A phenylalanine in a loop just ahead of a helix marks the binding site on this target, a secreted protein/lipoprotein from Streptomyces. The binder is an 83-residue minibinder with two helices joined by a long loop.

Target sequence: MGGCTASNSPASSKPSHAPTALSQSPRSPTDVRDGAVIAAYTSSWDAQTEAYSKASSAGTSLQKNTTFKALADVERDLAAMRKAGQVTTGRPVIRPRVVTVTHGSVPTATVVDCVDTTNWTLVDKASKRKVPLPTTRLITYVSTATLEQWGTMWMVTKLTAQEQAC

Starting binder sequence: MKKIKKIIRKIIKILQKLIIAIEIIVPLPVDLKKIYLKNPMLQGFPVFIKKPATKEQIEIYKKKEKTIEEIIEIIRELKLLLQ

Modelled complex:
Amino acid sequence: MGGCTASNSPASSKPSHAPTALSQSPRSPTDVRDGAVIAAYTSSWDAQTEAYSKASSAGTSLQKNTTFKALADVERDLAAMRKAGQVTTGRPVIRPRVVTVTHGSVPTATVVDCVDTTNWTLVDKASKRKVPLPTTRLITYVSTATLEQWGTMWMVTKLTAQEQAC
Amino acid sequence: MKKIKKIIRKIIKILQKLIIAIEIIVPLPVDLKKIYLKNPMLQGFPVFIKKPATKEQIEIYKKKEKTIEEIIEIIRELKLLLQ
Repeated sequence: MGGCTASNSPASSKPSHAPTALSQSPRSPTDVRDGAVIAAYTSSWDAQTEAYSKASSAGTSLQKNTTFKALADVERDLAAMRKAGQVTTGRPVIRPRVVTVTHGSVPTATVVDCVDTTNWTLVDKASKRKVPLPTTRLITYVSTATLEQWGTMWMVTKLTAQEQAC
Repeated sequence: MKKIKKIIRKIIKILQKLIIAIEIIVPLPVDLKKIYLKNPMLQGFPVFIKKPATKEQIEIYKKKEKTIEEIIEIIRELKLLLQ
């Protein structure tokens, strides 16, 4: 007859933090800024995707976050697609990350991305048939973007496809 | 001051349209299908279907890119005046 049970001190078993409280650290200025850059870059790609789907930027928000050389390159592509009677179907998958942000009178950012074109297809508009593409095309490719902040708006100013798979 | 800024905004729009026109109108060194397939926005194909550019083709491309960059720099200066 006799059972001795070791007792734990309840002081150490009561953590100083309730486990139900998820600690929500304030978002750092870097996190907020990078989020705005990625949002603008993504908005630019969404508008580009819509424009390519109809070979026209009319009625899209392309110029909201796309300007300078980047805008001109897209418009060149759209003009060539209209001449060829071609549009796209589906959409690319992007995985962008902010590499650098510079400060000054015109803040700039560099974004590096892996663009996956697996489900982004070029078709003849009239026949709906897939346009044959070279079997050596890069299905996934590295893309580098420059953004500039004008007023409150981040703008994609240059977008360069690298000759590099990802 | 308000009238001047309105004029500056008009000039910026014209210059951006000029850049677009230069990209569309100035012939590239390859045929249209190869140019289209080299579209970095769609396919990432610029190298594998491209024949070696001639010296003249490279020179034309460099002059076009330099002109566009010069126009862009003018646009940046004008936009700074609006701030």

Every binding outcome here derives from a computed assessment of a predicted structure, and nothing is measured.

At the start, binder helix 1 lays Q16, I20, E23 and I24 along target residues T67 to A79, while helix 2 covers target F68 and W150. Each mutant is made from the working design, the best binder so far, and compared with it.

The first mutant carries I49->L. Predicted outcome: no change in affinity. Neither isomer makes a lasting target contact from this loop position, and the edit is set aside.

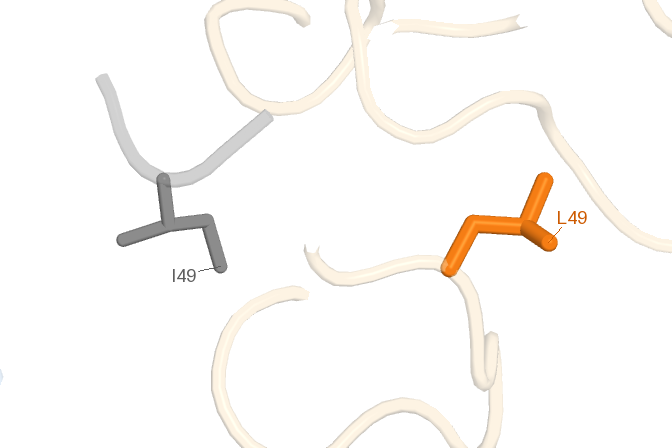
Binder edit I49->L, with the old side chain gray and the new one orange; target residues, blue in other close-ups, are too distant to appear. The close-ups each come from a single predicted structure, whose polar contacts are dashed; the text counts only contacts that most of the models share.

By the model's reckoning, the F48->V mutant binds about as well as the working design. The loop's aromatic ring has no steady partner in this pose, nor does the smaller valine. F48 stays.

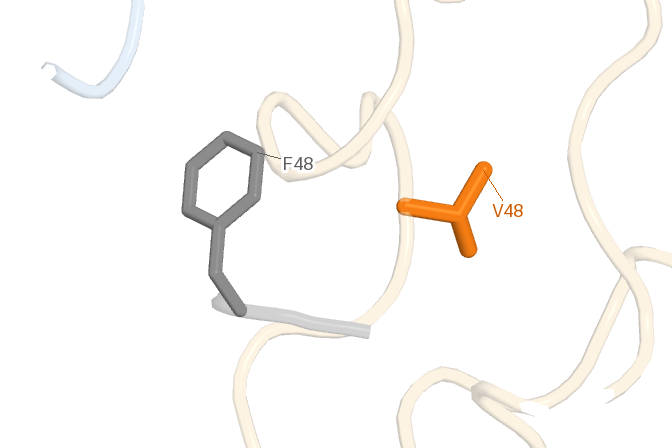
Binder edit F48->V, with no target residue near enough to draw.

With F45->Y, the binder is predicted to perform like the working design. The phenylalanine holds no stable contact, and tyrosine only grazes target Q86, so the added hydroxyl appears to have little to do. The edit is dropped.

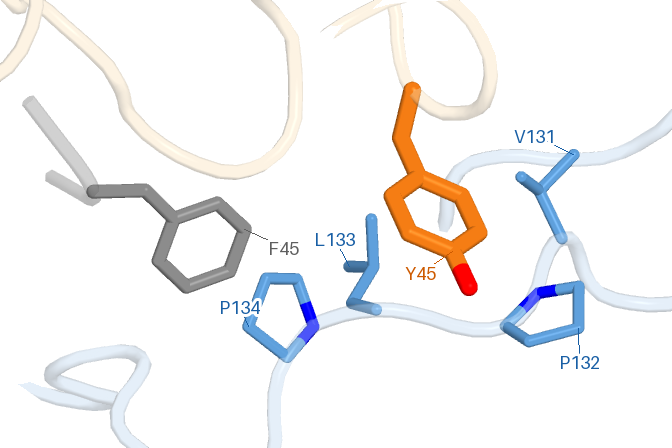
Binder edit F45->Y beside target V131, P132, L133 and P134.

Modelling places the combination of L28->F, Y36->E and G44->A above the working design. The pose shifts, and where G44 had no steady contact, A44 rests against target Y52 and W120 and hydrogen-bonds through its backbone to target D77 and Y141. Nearby, the binder's Q43 backbone bonds to target D77, and F45 settles on target T88 and W120, although I72 leaves target K69.

Alanine adds a methyl group and restricts the backbone, which may help seat the loop. Binder F28 merely brushes target R76, and position 36 stays free, but no edit is tested alone and none can take the credit. All three enter the working design.

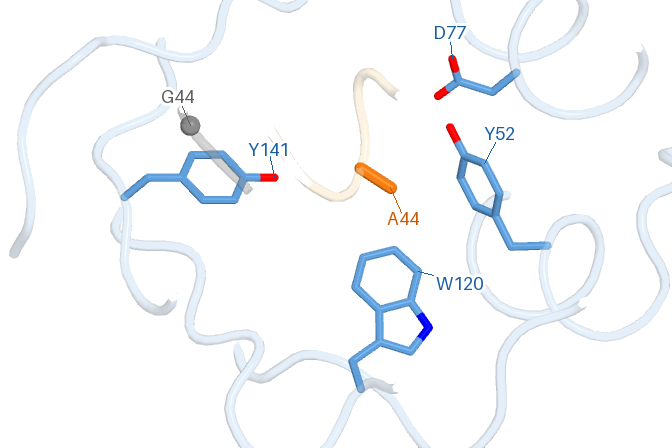
Binder edit G44->A with target Y52, D77, W120 and Y141.

The next mutant carries E23->D, E65->K and Q83->G. Predicted outcome: a large loss of affinity. The shorter D23 keeps the salt bridge to target K69 but no longer reaches target R76. Binder positions 65 and 83 give up faint contacts with target K69 and the W150 region, respectively, and I24 and K79 slip off target A79 and F68. Shorter reach on helix 1 and charge reversal near a target lysine could both contribute. None of the edits is kept.

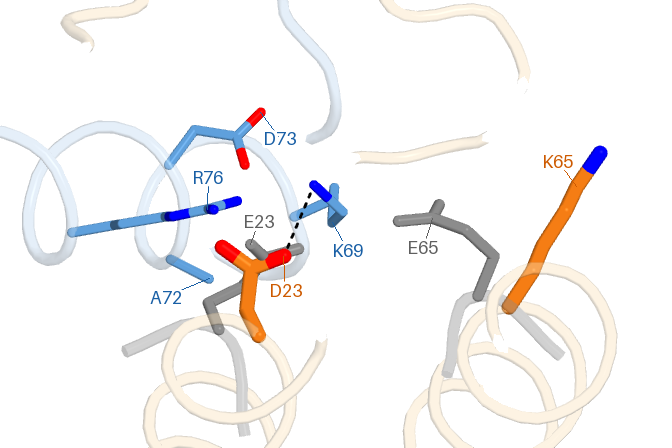
Binder edits E23->D and E65->K with target K69, A72, D73 and R76.

The V26->F mutant is computed to be as good a binder as the working design. Like valine, the larger ring finds no lasting partner from this part of the loop, and V26 stays.

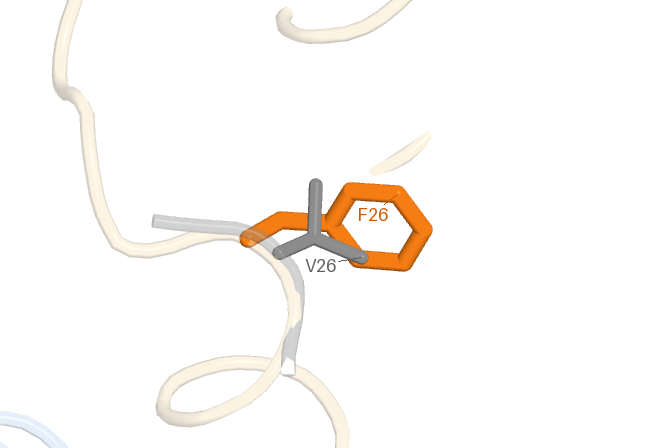
Binder edit V26->F, with no target residue within drawing range.

With E23->I, F45->Y and F48->Y, the binder is expected to underperform the working design by a wide margin. I23 still lies against target A72 and R76 but cannot form the salt bridge to K69. In a shifted pose, binder residue 45 trades target T88, T117, W120 and L133 for A80, and residue 48 loses target L138 and A161 to E163. Both helix and loop are disturbed, so the cause cannot be assigned to one edit. All are discarded.

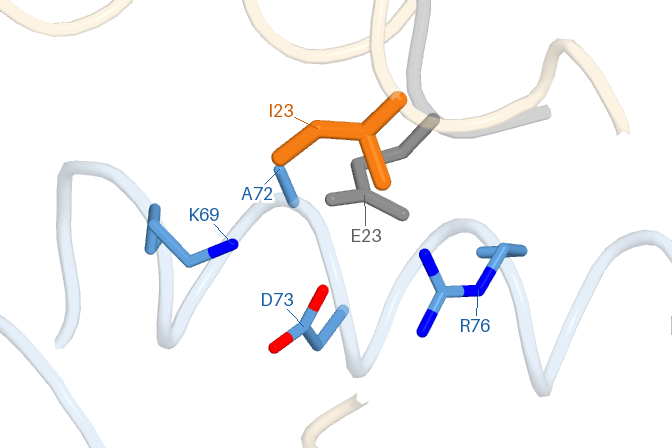
Binder edit E23->I with target K69, A72, D73 and R76.

Prediction puts the mutant with L42->I, A44->T and I72->F far below the working design. The pose moves: binder residue 42 loses target D77, M81 and L122, and residue 44 loses its aromatic neighbours and backbone hydrogen bonds. Both new loop residues branch at the beta carbon, which may crowd a segment lying close to the target. On helix 2, F72 retains target F68 and adds K69, so the loop is the likelier source of the loss. The working design is unchanged.

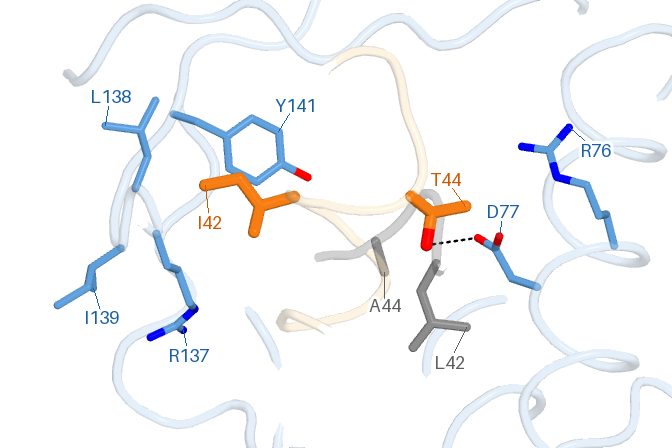
Binder edits L42->I and A44->T with target R76, D77, R137, L138, I139 and Y141.

Another mutant carries L80->V. Predicted outcome: no change in affinity. Leucine and valine both lean on target W150 from helix 2, suggesting that the smaller aliphatic group is enough for this indole ring. L80 is retained.

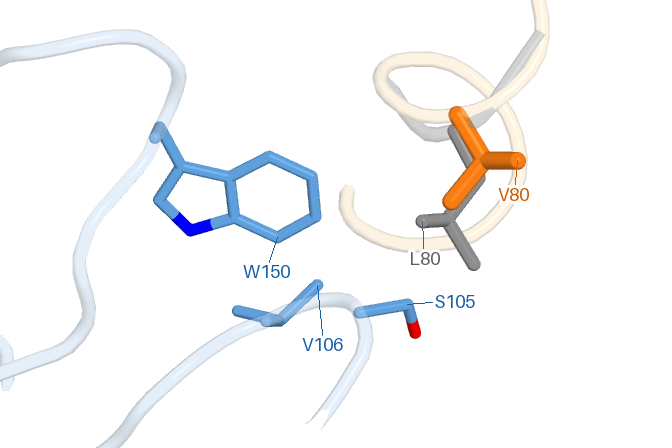
Binder edit L80->V with target S105, V106 and W150.

By the model's reckoning, the I20->A mutant is a much weaker binder than the working design. Isoleucine spans target L71, A72 and E75, whereas alanine reaches only A72. Binder E23 also loses its packing against target A72 and R76, and I24 comes away from target A79. This single edit suggests that the bulk of I20 seats the neighbouring stretch of helix 1. I20 stays.

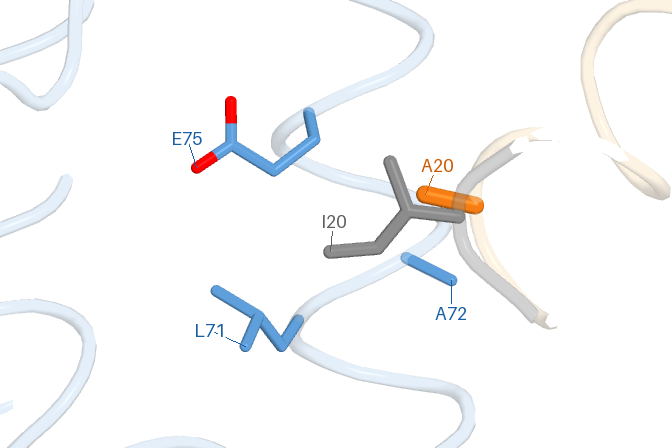
Binder edit I20->A with target L71, A72 and E75.

With P27->K, F45->Y and K50->L, the binder is predicted to underperform the working design. K27 brings a positive charge near target K83, and L50 gives up a salt bridge to target E163. As the pose shifts, Y45 is left skimming target P134, and the backbone bonds from binder Q43 and A44 to target D77 disappear. Less favourable charges may help unseat the loop, though the effects are not separable. The edits are dropped.

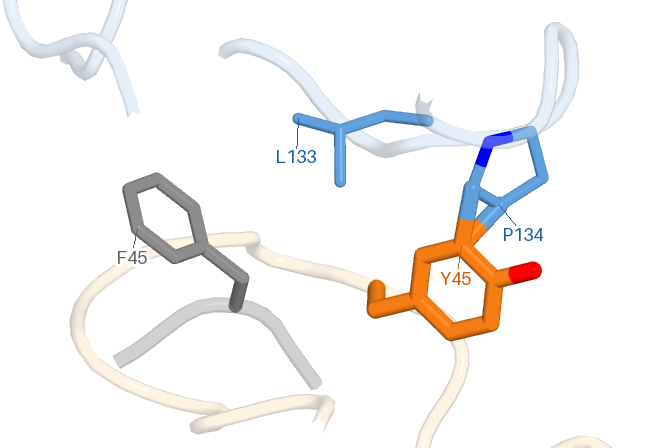
Binder edit F45->Y with target L133 and P134.

Modelling places the combination of Q43->F, K79->M and L80->V below the working design. Q43 lies against target D73 and bonds through its backbone to D77, while F43 makes only glancing contact with D77; binder V47 also leaves target R137. M79 and V80 preserve the contacts with the target's aromatic patch. Since L80->V alone is neutral, Q43->F is the leading suspect, without proof. None is adopted.

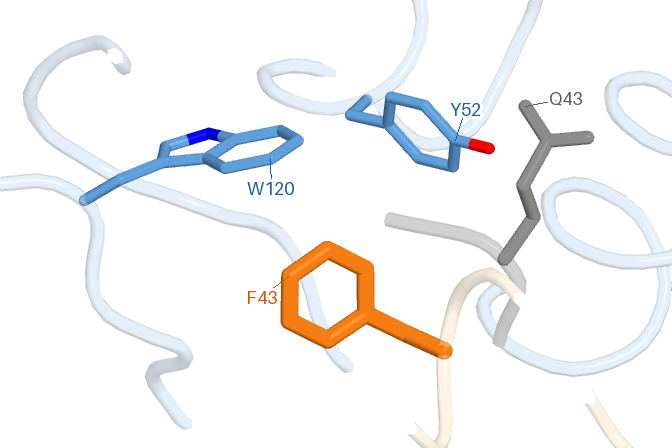
Binder edit Q43->F with target Y52 and W120.

The following mutant carries I24->T, P27->A and L37->A. Predicted outcome: loss of affinity. The smaller, polar T24 scarcely reaches target R76 and A79, which isoleucine covers, and A37 loses the leucine's contact with target P134. Residue 27 stays marginal, but binder A44 loses its backbone bonds to target D77 and Y141. Reduced nonpolar contact may loosen helix and loop together. The working design stands.

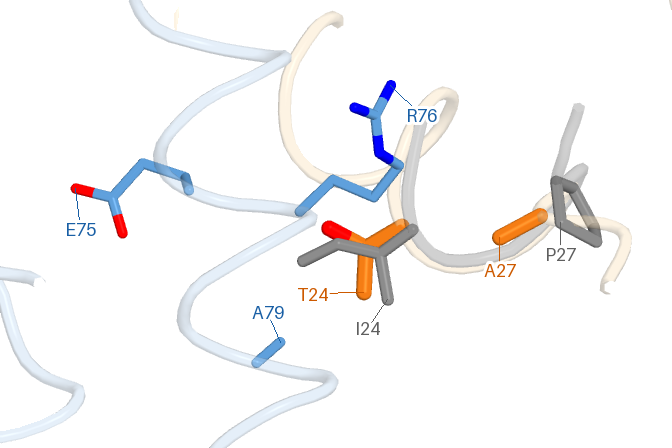
Binder edits I24->T and P27->A with target E75, R76 and A79.

The P29->R mutant is computed to be a stronger binder than the working design. Proline has no steady contact, whereas arginine forms a salt bridge with target D73 and lies along target R76 despite their like charges. The backbones of binder P27 and P46 gain hydrogen bonds to target R76 and L138, respectively. These additions appear to outweigh losses that include the bridge from binder E23 to target K69. R29 joins the working design.

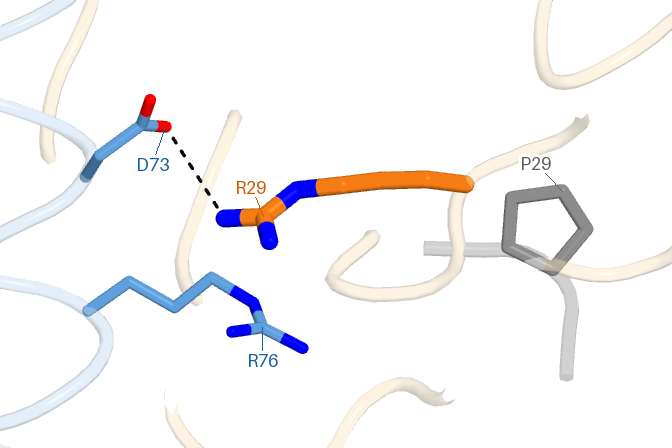
Binder edit P29->R with target D73 and R76.

With F45->Y on this background, the binder is expected to perform like the working design. Tyrosine keeps target W120 and L133, exchanges T88 for L122 and R137, and hydrogen-bonds to the target backbone at W120 and L122. The extra bonds bring no clear gain, perhaps because burying a hydroxyl has a cost and binder R29 and I72 lose some packing. Tyrosine itself is therefore tolerable here, but F45 is retained.

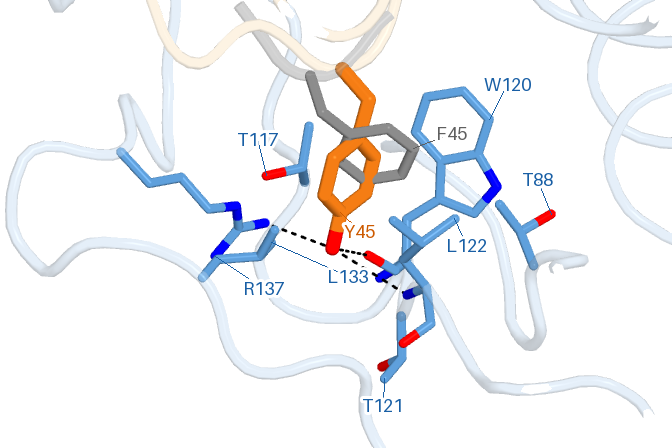
Binder edit F45->Y with target T88, W120, L122, L133 and R137.

Prediction puts the mutant with I20->L, K50->E and R76->K far below the working design. L20 meets target E75 and R76 but abandons L71 and A72, and binder E23 and I24 lose packing, much as with alanine at position 20. Binder residue 50 has no stable contact before or after, and K76 keeps target F68, W150 and the salt bridge to E148. The altered shape at position 20 is the most plausible cause, although it is not isolated. The edits are discarded.

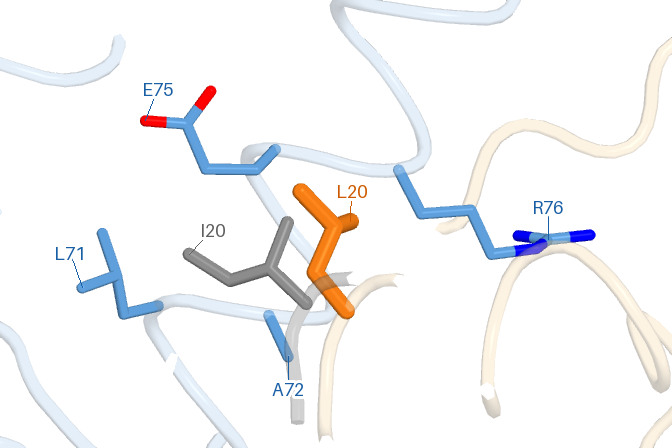
Binder edit I20->L with target L71, A72, E75 and R76.

The best design overall carries L28->F, P29->R, Y36->E and G44->A. It is predicted to bind better than the start, and its interface is modelled with confidence.

Final binder sequence: MKKIKKIIRKIIKILQKLIIAIEIIVPFRVDLKKIELKNPMLQAFPVFIKKPATKEQIEIYKKKEKTIEEIIEIIRELKLLLQ

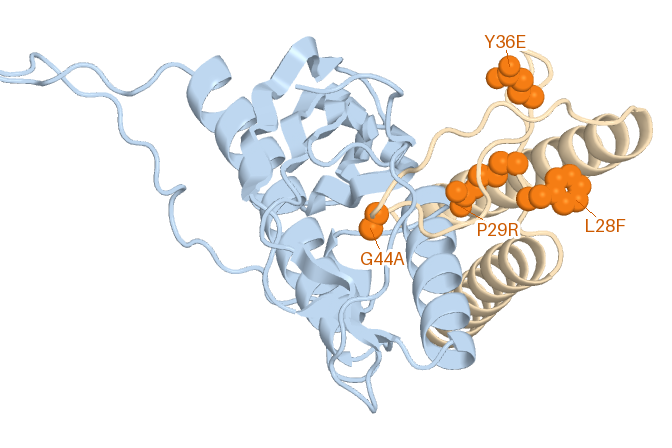
The final complex, with the target pale blue, the binder pale orange and side chains that differ from the start as orange spheres.

Against this target, the predictions favor a binder that engages with its loop as well as both helices. On helix 1, they favor isoleucine at 20 over target L71, A72 and E75 and, on the evidence of combined edits, glutamate at 23 and isoleucine at 24. On helix 2, nonpolar or long side chains at 72, 75, 76, 79 and 80 cover target F68 and W150, with a positive charge at 76 facing target E148 and either leucine or valine at 80.

In the loop, the predictions favor arginine at 29 opposite target D73, and L42, Q43 and a small alanine at 44, with the backbone bonded to target D77 and Y141. Phenylalanine or tyrosine at 45 suits target W120 and L133. They disfavor trimming I20 and, less certainly, reshaping it, adding beta branches at 42 and 44, or placing an aromatic ring at 43 or a positive charge at 27. Swapping one nonpolar residue for another where the loop does not touch the target brings no predicted benefit on its own.